# Binding a UPF0158 family protein from Paenibacillus

A phenylalanine on one of the target's helices marks this site, with an acidic patch on one side and a stretch rich in lysine and arginine on the other. The target is a UPF0158 family protein from Paenibacillus, possibly just one domain of it. All structures and outcomes here are computed predictions, and none is a laboratory measurement.

Target sequence: MTERQWDELVATPAFRMDEMSYFLNVETGEIAMLPDDDPREEDEELRLEIAEELYGVYYRVPHLDLDERYNQMCQFTLTVPSGKLRTKLERALSAEHKVLRKFKNALAEDKAELERYHAVVEEANRERVRGWLESIGVRAVVVR

Starting binder: QPPSIAQQLIRAFEAFLDDLRDQGILPDEDDDDDDDADDEEKKKARKLMRELTRAFFRALKTLP

In silico complex, binder last:
């Protein structure tokens, strides 16, 4: 896999609102995308290929569920020094609605912490993807 | 370690989606699907997100 393919694979689990399923082609390292509930003629050939090759060439990329997203945010917040930012993040995490947006908006007020958050989450997601690849018996080699 | 070009583009795309959420164009990810306001508007917003995401990843695949 190239670095771009790896970065794409690591990012893909978080894209859950689009009602799409993402499939890794283990022979090419590319990700195919199929709508969950809107069959299109343009997707028909790909759908048939994936159905025929499932569990051999194509593996469905698992989504990152909301509980895992919240846990990542909580774990990051524990590493933020006591102060105004940490208080705002904790308040966002305690909200009844729009937790993800409130958290990201509060974090965006501090560019350095926002960049650190991205790096921490991307590393956690890399570890999650690596574990998934091991569970399906796939060995990934990242090309620099 | 500096982020790769792909990581920078992904971060920018996510920020763009968040900006659309702030404008009310896209729904928040942790909102309930059982919306009593306007199911047709929700379907349009999800279709928009689908098309934006497909276009973005298609463009991302042009990187070496």
């Amino acid at each position: 896999m190239t670095e771009r393919q790896w970065d794409e694979l690591v990012a893909t689990p978080a894209f859950r609102m689009d009602e799409m399923s993402y499939f890794l082609n283990v022979e090419t390292g590319e990700i195919a995308m199929l709508p969950d509930d809107d069959p299109r003629e343009e997707d028909e050939e790909l759908r048939l290929e994936i159905a025929e090759e499932l569990y051999g060439v194509y593996y469905r990329v698992p989504h990152l569920d909301l509980d895992e997203r919240y846990n990542q945010m909580c774990q990051f917040t524990l590493t933020v020094p006591s102060g105004k930012l940490r208080t705002k993040l904790e308040r966002a995490l305690s909200a009844e609605h729009k937790v993800l947006r409130k958290f990201k908006n509060a974090l965006a007020e501090d560019k350095a912490e926002l960049e650190r958050y991205h790096a921490v989450v991307e590393e956690a997601n890399r570890e999650r993807v690596r574990g998934w690849l091991e569970s399906i018996g796939v060995r990934a080699v990242v090309v620099r | 370690q500096p982020p790769s070009i792909a990581q920078q583009l992904i971060r920018a795309f996510e920020a763009f989606l968040d900006d659309l959420r702030d404008q009310g164009i896209l729904p928040d990810e942790d909102d309930d699907d059982d919306d009593d306001a306007d199911d047709e508007e929700k379907k349009k917003a999800r279709k928009l997100m689908r098309e934006l995401t497909r276009a973005f990843f298609r463009a991302l695949k042009t990187l070496p």

The 64-residue minibinder has two helices joined by an acidic loop, and both helices touch that phenylalanine, the target's Phe15. Each round makes replacements in the binder and is compared with the parent sequence, the best design so far.

## The second helix and the acidic loop

Round 1 changes Arg50 to Gln and Lys61 to Arg, and the design ranks level with the parent sequence. Gln50 gives up a salt bridge to the target's Asp38 but hydrogen-bonds to the backbone of the target's Asp18, while the binder's Lys47 takes over the bridge. Arg61 still pairs with the target's Glu30 but loses Glu8 and the Ile31 backbone. Gains and losses may cancel, and neither replacement is kept.

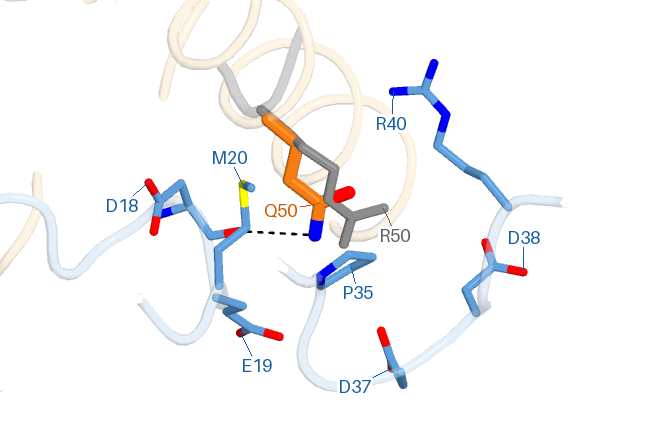
Arg50 to Gln near the target's Asp18, Met20 and Asp38, with the old side chain gray, the new one orange and target residues blue. Throughout, dashed lines are the polar contacts of just the one model drawn; a bond that most other predictions lack is treated as absent in the text.

Round 2, Lys47 to Glu with Arg54 to Ile, is expected to make little difference. Lys47 hardly reaches the target to begin with. Arg54 pairs with the target's Asp43 but sits close to its like-charged Arg40; isoleucine drops both and rests against Met20 and Met33. The exchange seems about even, and the parent sequence stays.

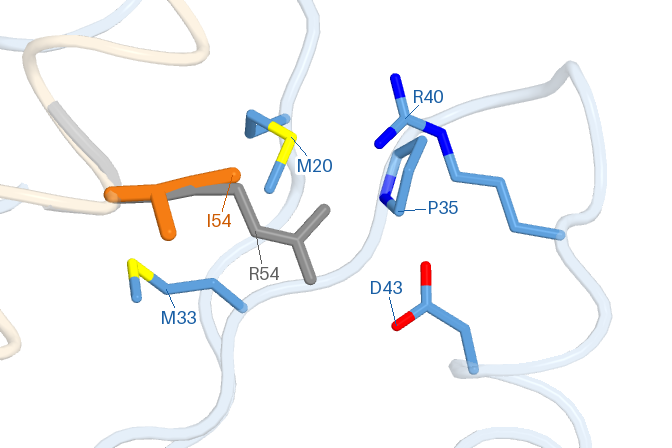
Arg54 to Ile among the target's Met20, Met33, Arg40 and Asp43.

In round 3, Asp30 to Tyr and Leu60 to Lys are expected to hurt. The model cannot place this binder reliably, so only the old contacts offer clues. Asp30 hydrogen-bonds to the target's Tyr70 and the backbone of Val99 and Leu100, a niche that may be too tight for a ring. Leu60 lies against the target's Arg4 and Glu8, where lysine could meet repulsion as well as attraction.

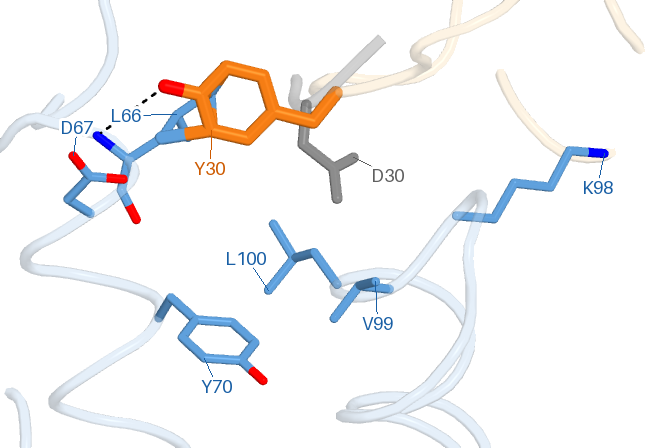
Asp30 to Tyr beside the target's Tyr70, Lys98, Val99 and Leu100.

With Met49 to Leu and Phe57 to Leu, round 4 ranks about the same and is set aside. Leu49 retains the packing on the target's Met17 and Asp18. Leu57 still covers the target's Glu8, Phe15 and Met33 and adds Tyr22, suggesting that this patch accepts a nonpolar side chain without a ring.

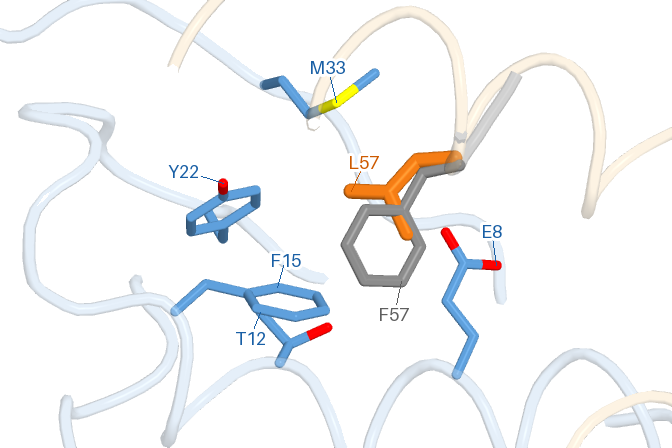
Phe57 to Leu near the target's Phe15, Tyr22 and Met33.

Round 5 combines Glu29 to Asp with Arg54 to Tyr and is predicted to bind more weakly. The shorter acid keeps its salt bridge to the target's Arg69 and finds a backbone hydrogen bond with Arg16, but leaves Met17. Its neighbor Asp30 loses the bond to the target's Tyr70. Tyr54 lies across the target's Met20, Met33 and Arg40 and hydrogen-bonds to Asp43. The cost could lie in the altered loop contacts or the lost salt bridge at 54.

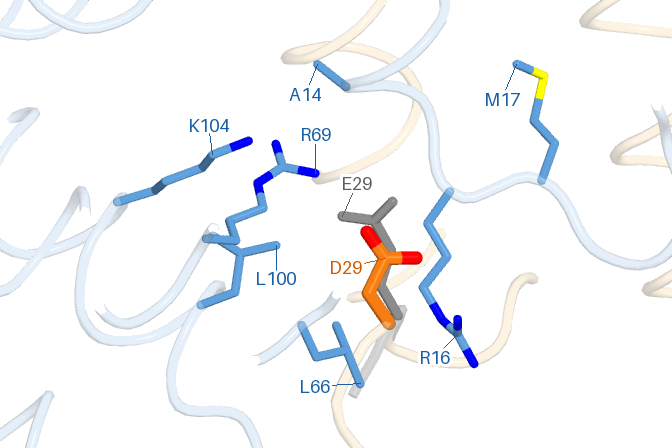
Glu29 to Asp near the target's Arg16, Met17, Arg69 and Leu100.

## Around the target's Met17 and basic stretch

Asp18 to Val and Met49 to Lys, in round 6, rank far lower, and no dependable bound structure emerges. Valine cannot form the salt bridge that the binder's Asp18 makes with the target's Lys104, and lysine puts a charge where methionine lies against the target's Met17. Either could contribute.

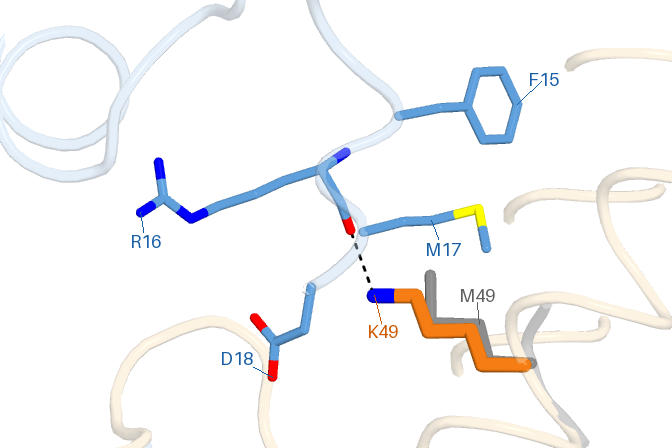
Met49 to Lys beside the target's Met17 and Asp18.

Round 7 makes three replacements, Arg21 to Glu, Asp30 to Phe and Asp31 to Tyr, which together are expected to hurt. The binding geometry is uncertain. Glu21 would remove a like-charge approach to the target's Lys104, but the rings strip acids from a loop facing Lys98, and Phe30 has no side-chain hydrogen-bonding group. As in round 3, bulk at 30 is a suspect.

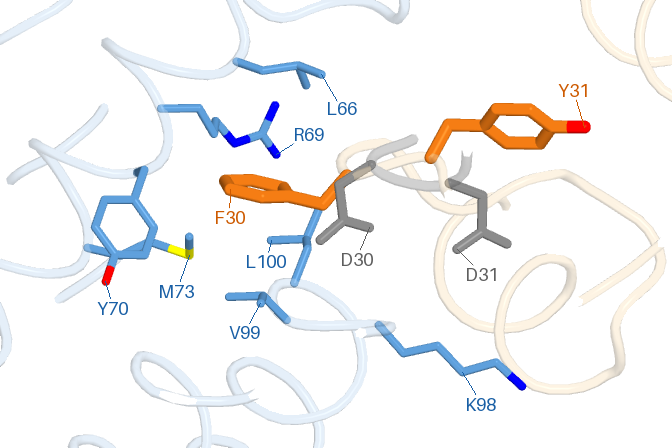
Asp30 to Phe and Asp31 to Tyr near the target's Tyr70, Lys98, Val99 and Leu100.

For round 8, Glu29 to Lys, Arg46 to Ile and Arg54 to Glu give a design that ranks lower and has no settled position on the target. Each removes a salt bridge, to the target's Arg69, Glu19 and Asp43 respectively. The two charge reversals may also turn attraction into repulsion.

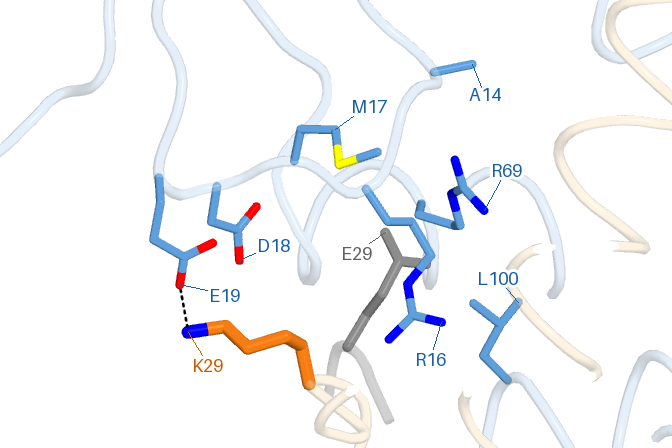
Glu29 to Lys near the target's Met17, Arg69 and Leu100.

Weaker binding is predicted for round 9, which changes Gln7 to Tyr, Asp28 to Asn and Met49 to Arg. The modelled complex is too uncertain to interpret. Asn28 lacks the charge that pairs with the target's Arg101, Arg49 brings a charge toward the target's Met17, and Tyr7 adds bulk by its Asp7. Their effects cannot be separated.

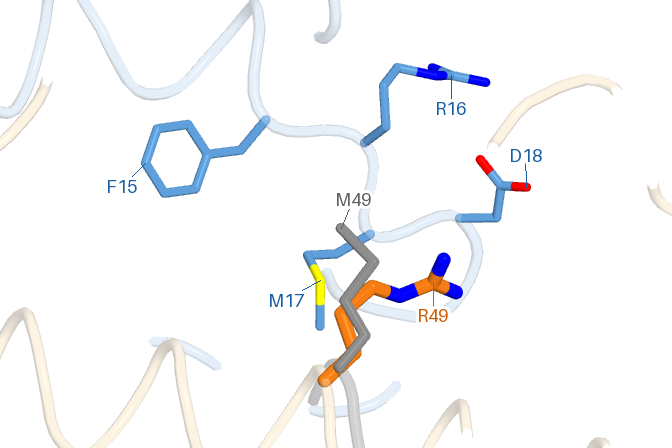
Met49 to Arg near the target's Arg16, Met17 and Asp18.

Round 10 brings Glu14 to Ala, Arg54 to Ile and Leu60 to Arg, and is expected to hurt a great deal. No trustworthy complex is obtained. Since Ile54 is tolerated in round 2, suspicion falls more on the others: alanine offers less surface to the target's Phe15, and Arg60 would face the target's like-charged Arg4.

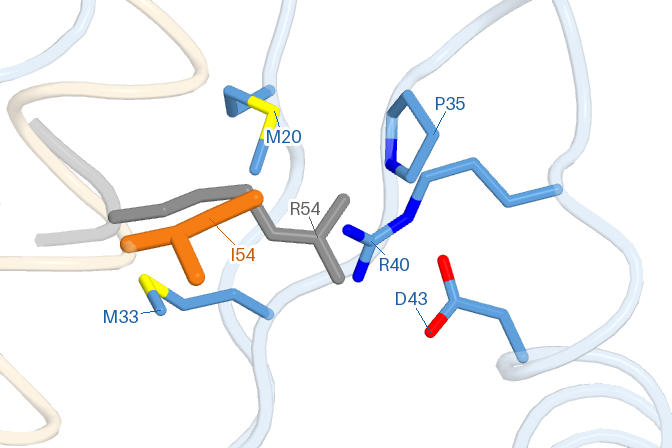
Arg54 to Ile with the target's Met20, Met33, Arg40 and Asp43.

## The ends of the first helix and the loop

In round 11, Ser4 to Pro, Leu17 to Val and Asp30 to Glu rank lower. Proline loses serine's hydrogen bond to the target's Asp7, and valine loses a faint contact with Phe15. Glu30 keeps the charge, but its hydrogen bonds shift to the backbone of the target's Lys98 and Val99, leaving Tyr70 and Leu66 behind. Length as well as charge may matter in this niche.

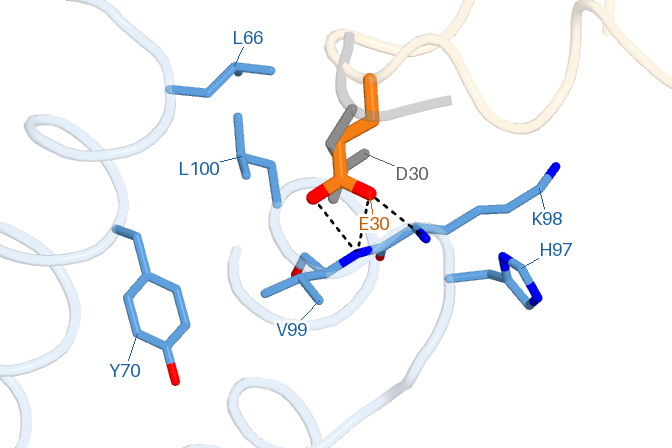
Asp30 to Glu near the target's Leu66, Tyr70, Lys98 and Val99.

Round 12, Glu29 to Met with Met49 to Val, is predicted to bind more weakly. Met29 still touches the target's Met17 but gives up Leu100 and the Arg69 salt bridge. Val49 falls short of Met17 and only grazes the target's Asp18. The leucine of round 4 keeps both contacts, so reach may count at 49.

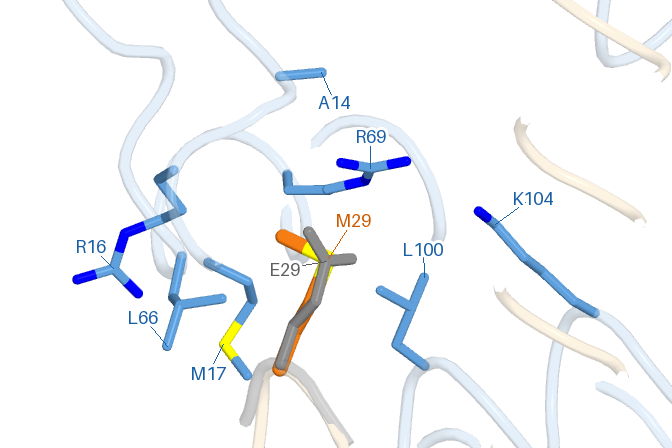
Glu29 to Met near the target's Met17, Arg69 and Leu100.

Ile10 to Met and Arg46 to Lys leave round 13 ranking level with the parent sequence, which is retained. Met10 stays on the target's Ala11 while trading Asp7 for Glu8, and Lys46 preserves the salt bridge to the target's Glu19. The chemistry changes little at either position.

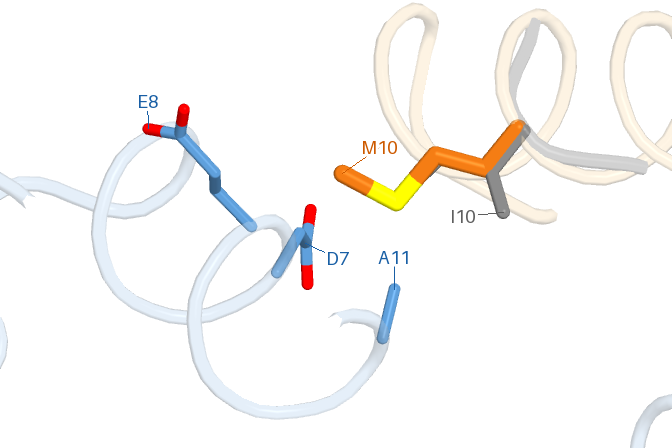
Ile10 to Met beside the target's Asp7, Glu8 and Ala11.

Round 14 changes Pro27 to His and Arg46 to Gly, with no clear effect on predicted binding. The packing of Pro27 on the target's Met17 and the bridge from Arg46 to its Glu19 both disappear, while the binder's Arg54 gains a bridge to the target's Glu42. The lost contacts look dispensable or compensated. The starting design remains the parent sequence.

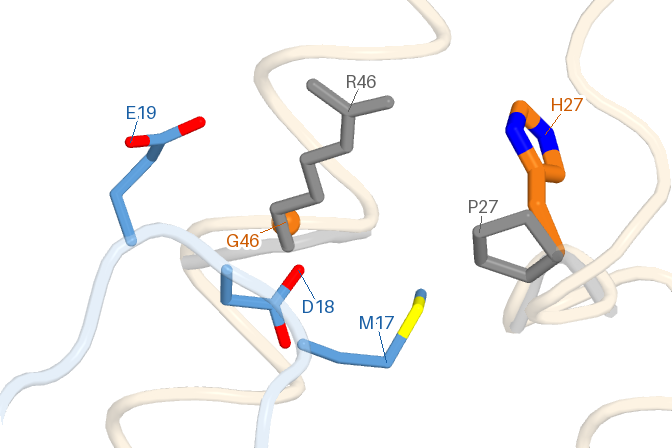
Arg46 to Gly and Pro27 to His near the target's Met17, Asp18 and Glu19.

Round 15 pairs Ser4 to Thr with Asp18 to Asn and is predicted to bind more tightly. Threonine keeps the hydrogen bond to the target's Asp7 and adds packing on Glu3. Asn18 exchanges the salt bridge to the target's Lys104 for packing against it and a hydrogen bond to Asn105. Alongside the valine of round 6, this suggests that 18 needs polarity more than charge, though Thr4 may share the credit. Both replacements enter the parent sequence.

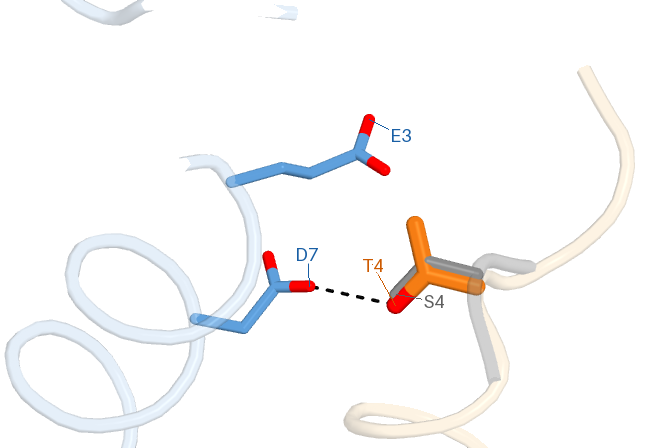
Ser4 to Thr beside the target's Glu3 and Asp7.

In round 16, Glu14 to Asp, Asp22 to Asn and Asp31 to Glu are expected to help. Asp14 stays on the target's Phe15 and forms a salt bridge to Lys104, the partner that position 18 once paired with. Asn22 swaps its bridge to the target's Arg101 for a hydrogen bond and keeps Asn105, while Glu31 lets go of Lys98. The binder's Ile10 and Leu17 now pack against Phe15 too. A better-seated first helix may explain the gain, and all three replacements are carried forward.

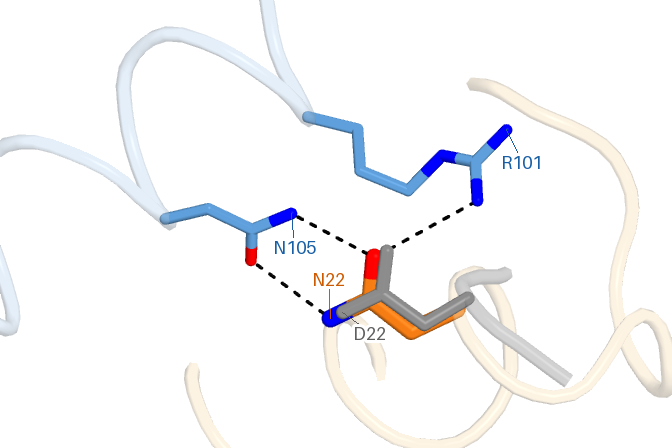
Asp22 to Asn beside the target's Arg101 and Asn105.

## The target's Glu122 and methionine patch

Round 17 tries Arg11 to Tyr and Arg54 to Tyr, and ranks lower than the updated parent sequence. Tyr11 still lies against the target's His118 but cannot form a salt bridge with Glu122. Tyr54 adds packing on the target's Met33 and Arg40 and turns the Asp43 bridge into a hydrogen bond. The extra packing apparently does not offset the lost charge pairs.

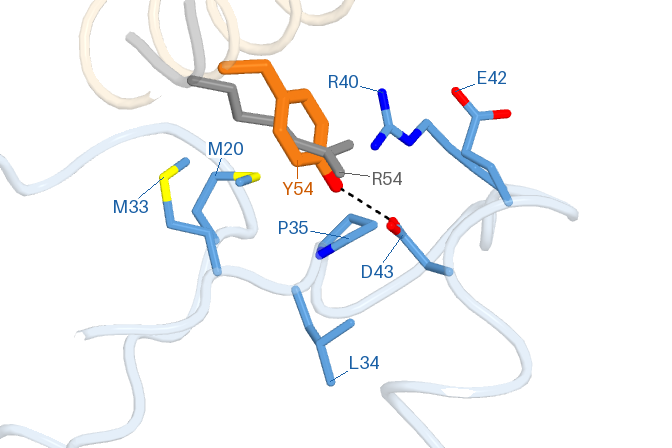
Arg54 to Tyr among the target's Met20, Met33, Arg40 and Asp43.

Thr53 to Ile with Arg54 to Tyr, in round 18, is expected neither to help nor to hurt, and is not kept. Threonine only brushes the target's Tyr22, whereas isoleucine reaches Phe15 and Met17. Tyr54 now touches just Met33. Either Ile53 compensates for it, or tyrosine costs little and the drops in rounds 5 and 17 owe more to Asp29 and Tyr11.

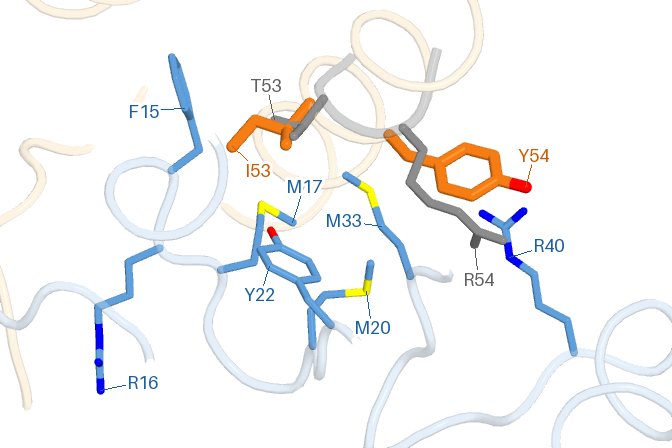
Arg54 to Tyr and Thr53 to Ile near the target's Phe15, Met17 and Met33.

## What this target wants from a binder

The best design comes from round 16 and carries Thr4, Asp14, Asn18, Asn22 and Glu31. It ranks far higher than the start, with a confidently predicted interface.

Final binder: QPPTIAQQLIRAFDAFLNDLRNQGILPDEDEDDDDDADDEEKKKARKLMRELTRAFFRALKTLP

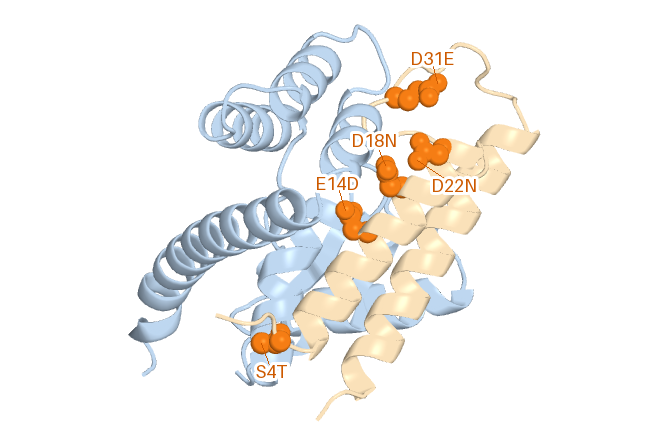
The whole final complex, with the target pale blue, the binder pale orange and side chains that differ from the start as orange spheres.

The predictions favor nonpolar side chains around the target's Phe15, supplied by binder positions 10, 13, 17 and 57, with leucine apparently acceptable at 57. Along the first helix they favor threonine at 4 by the target's Asp7, arginine at 11 for Glu122, aspartate at 14 for Lys104, and asparagines at 18 and 22 for Arg101 and Asn105. In the loop they favor Asp28 against the target's Lys98 and Arg101, Glu29 against Arg69, and the short Asp30 by the Val99 backbone. The second helix faces the target's acids with Arg50, Arg54 and Lys61, though these positions, like 46, tolerate some change.

Every round that alters binder position 29 or 30 ranks lower, as does every round with a positive charge at 49 or 60. The predictions also argue against valine at 18 or 49, alanine at 14 and tyrosine at 11. Because replacements always come in groups, these preferences are inferences from combinations.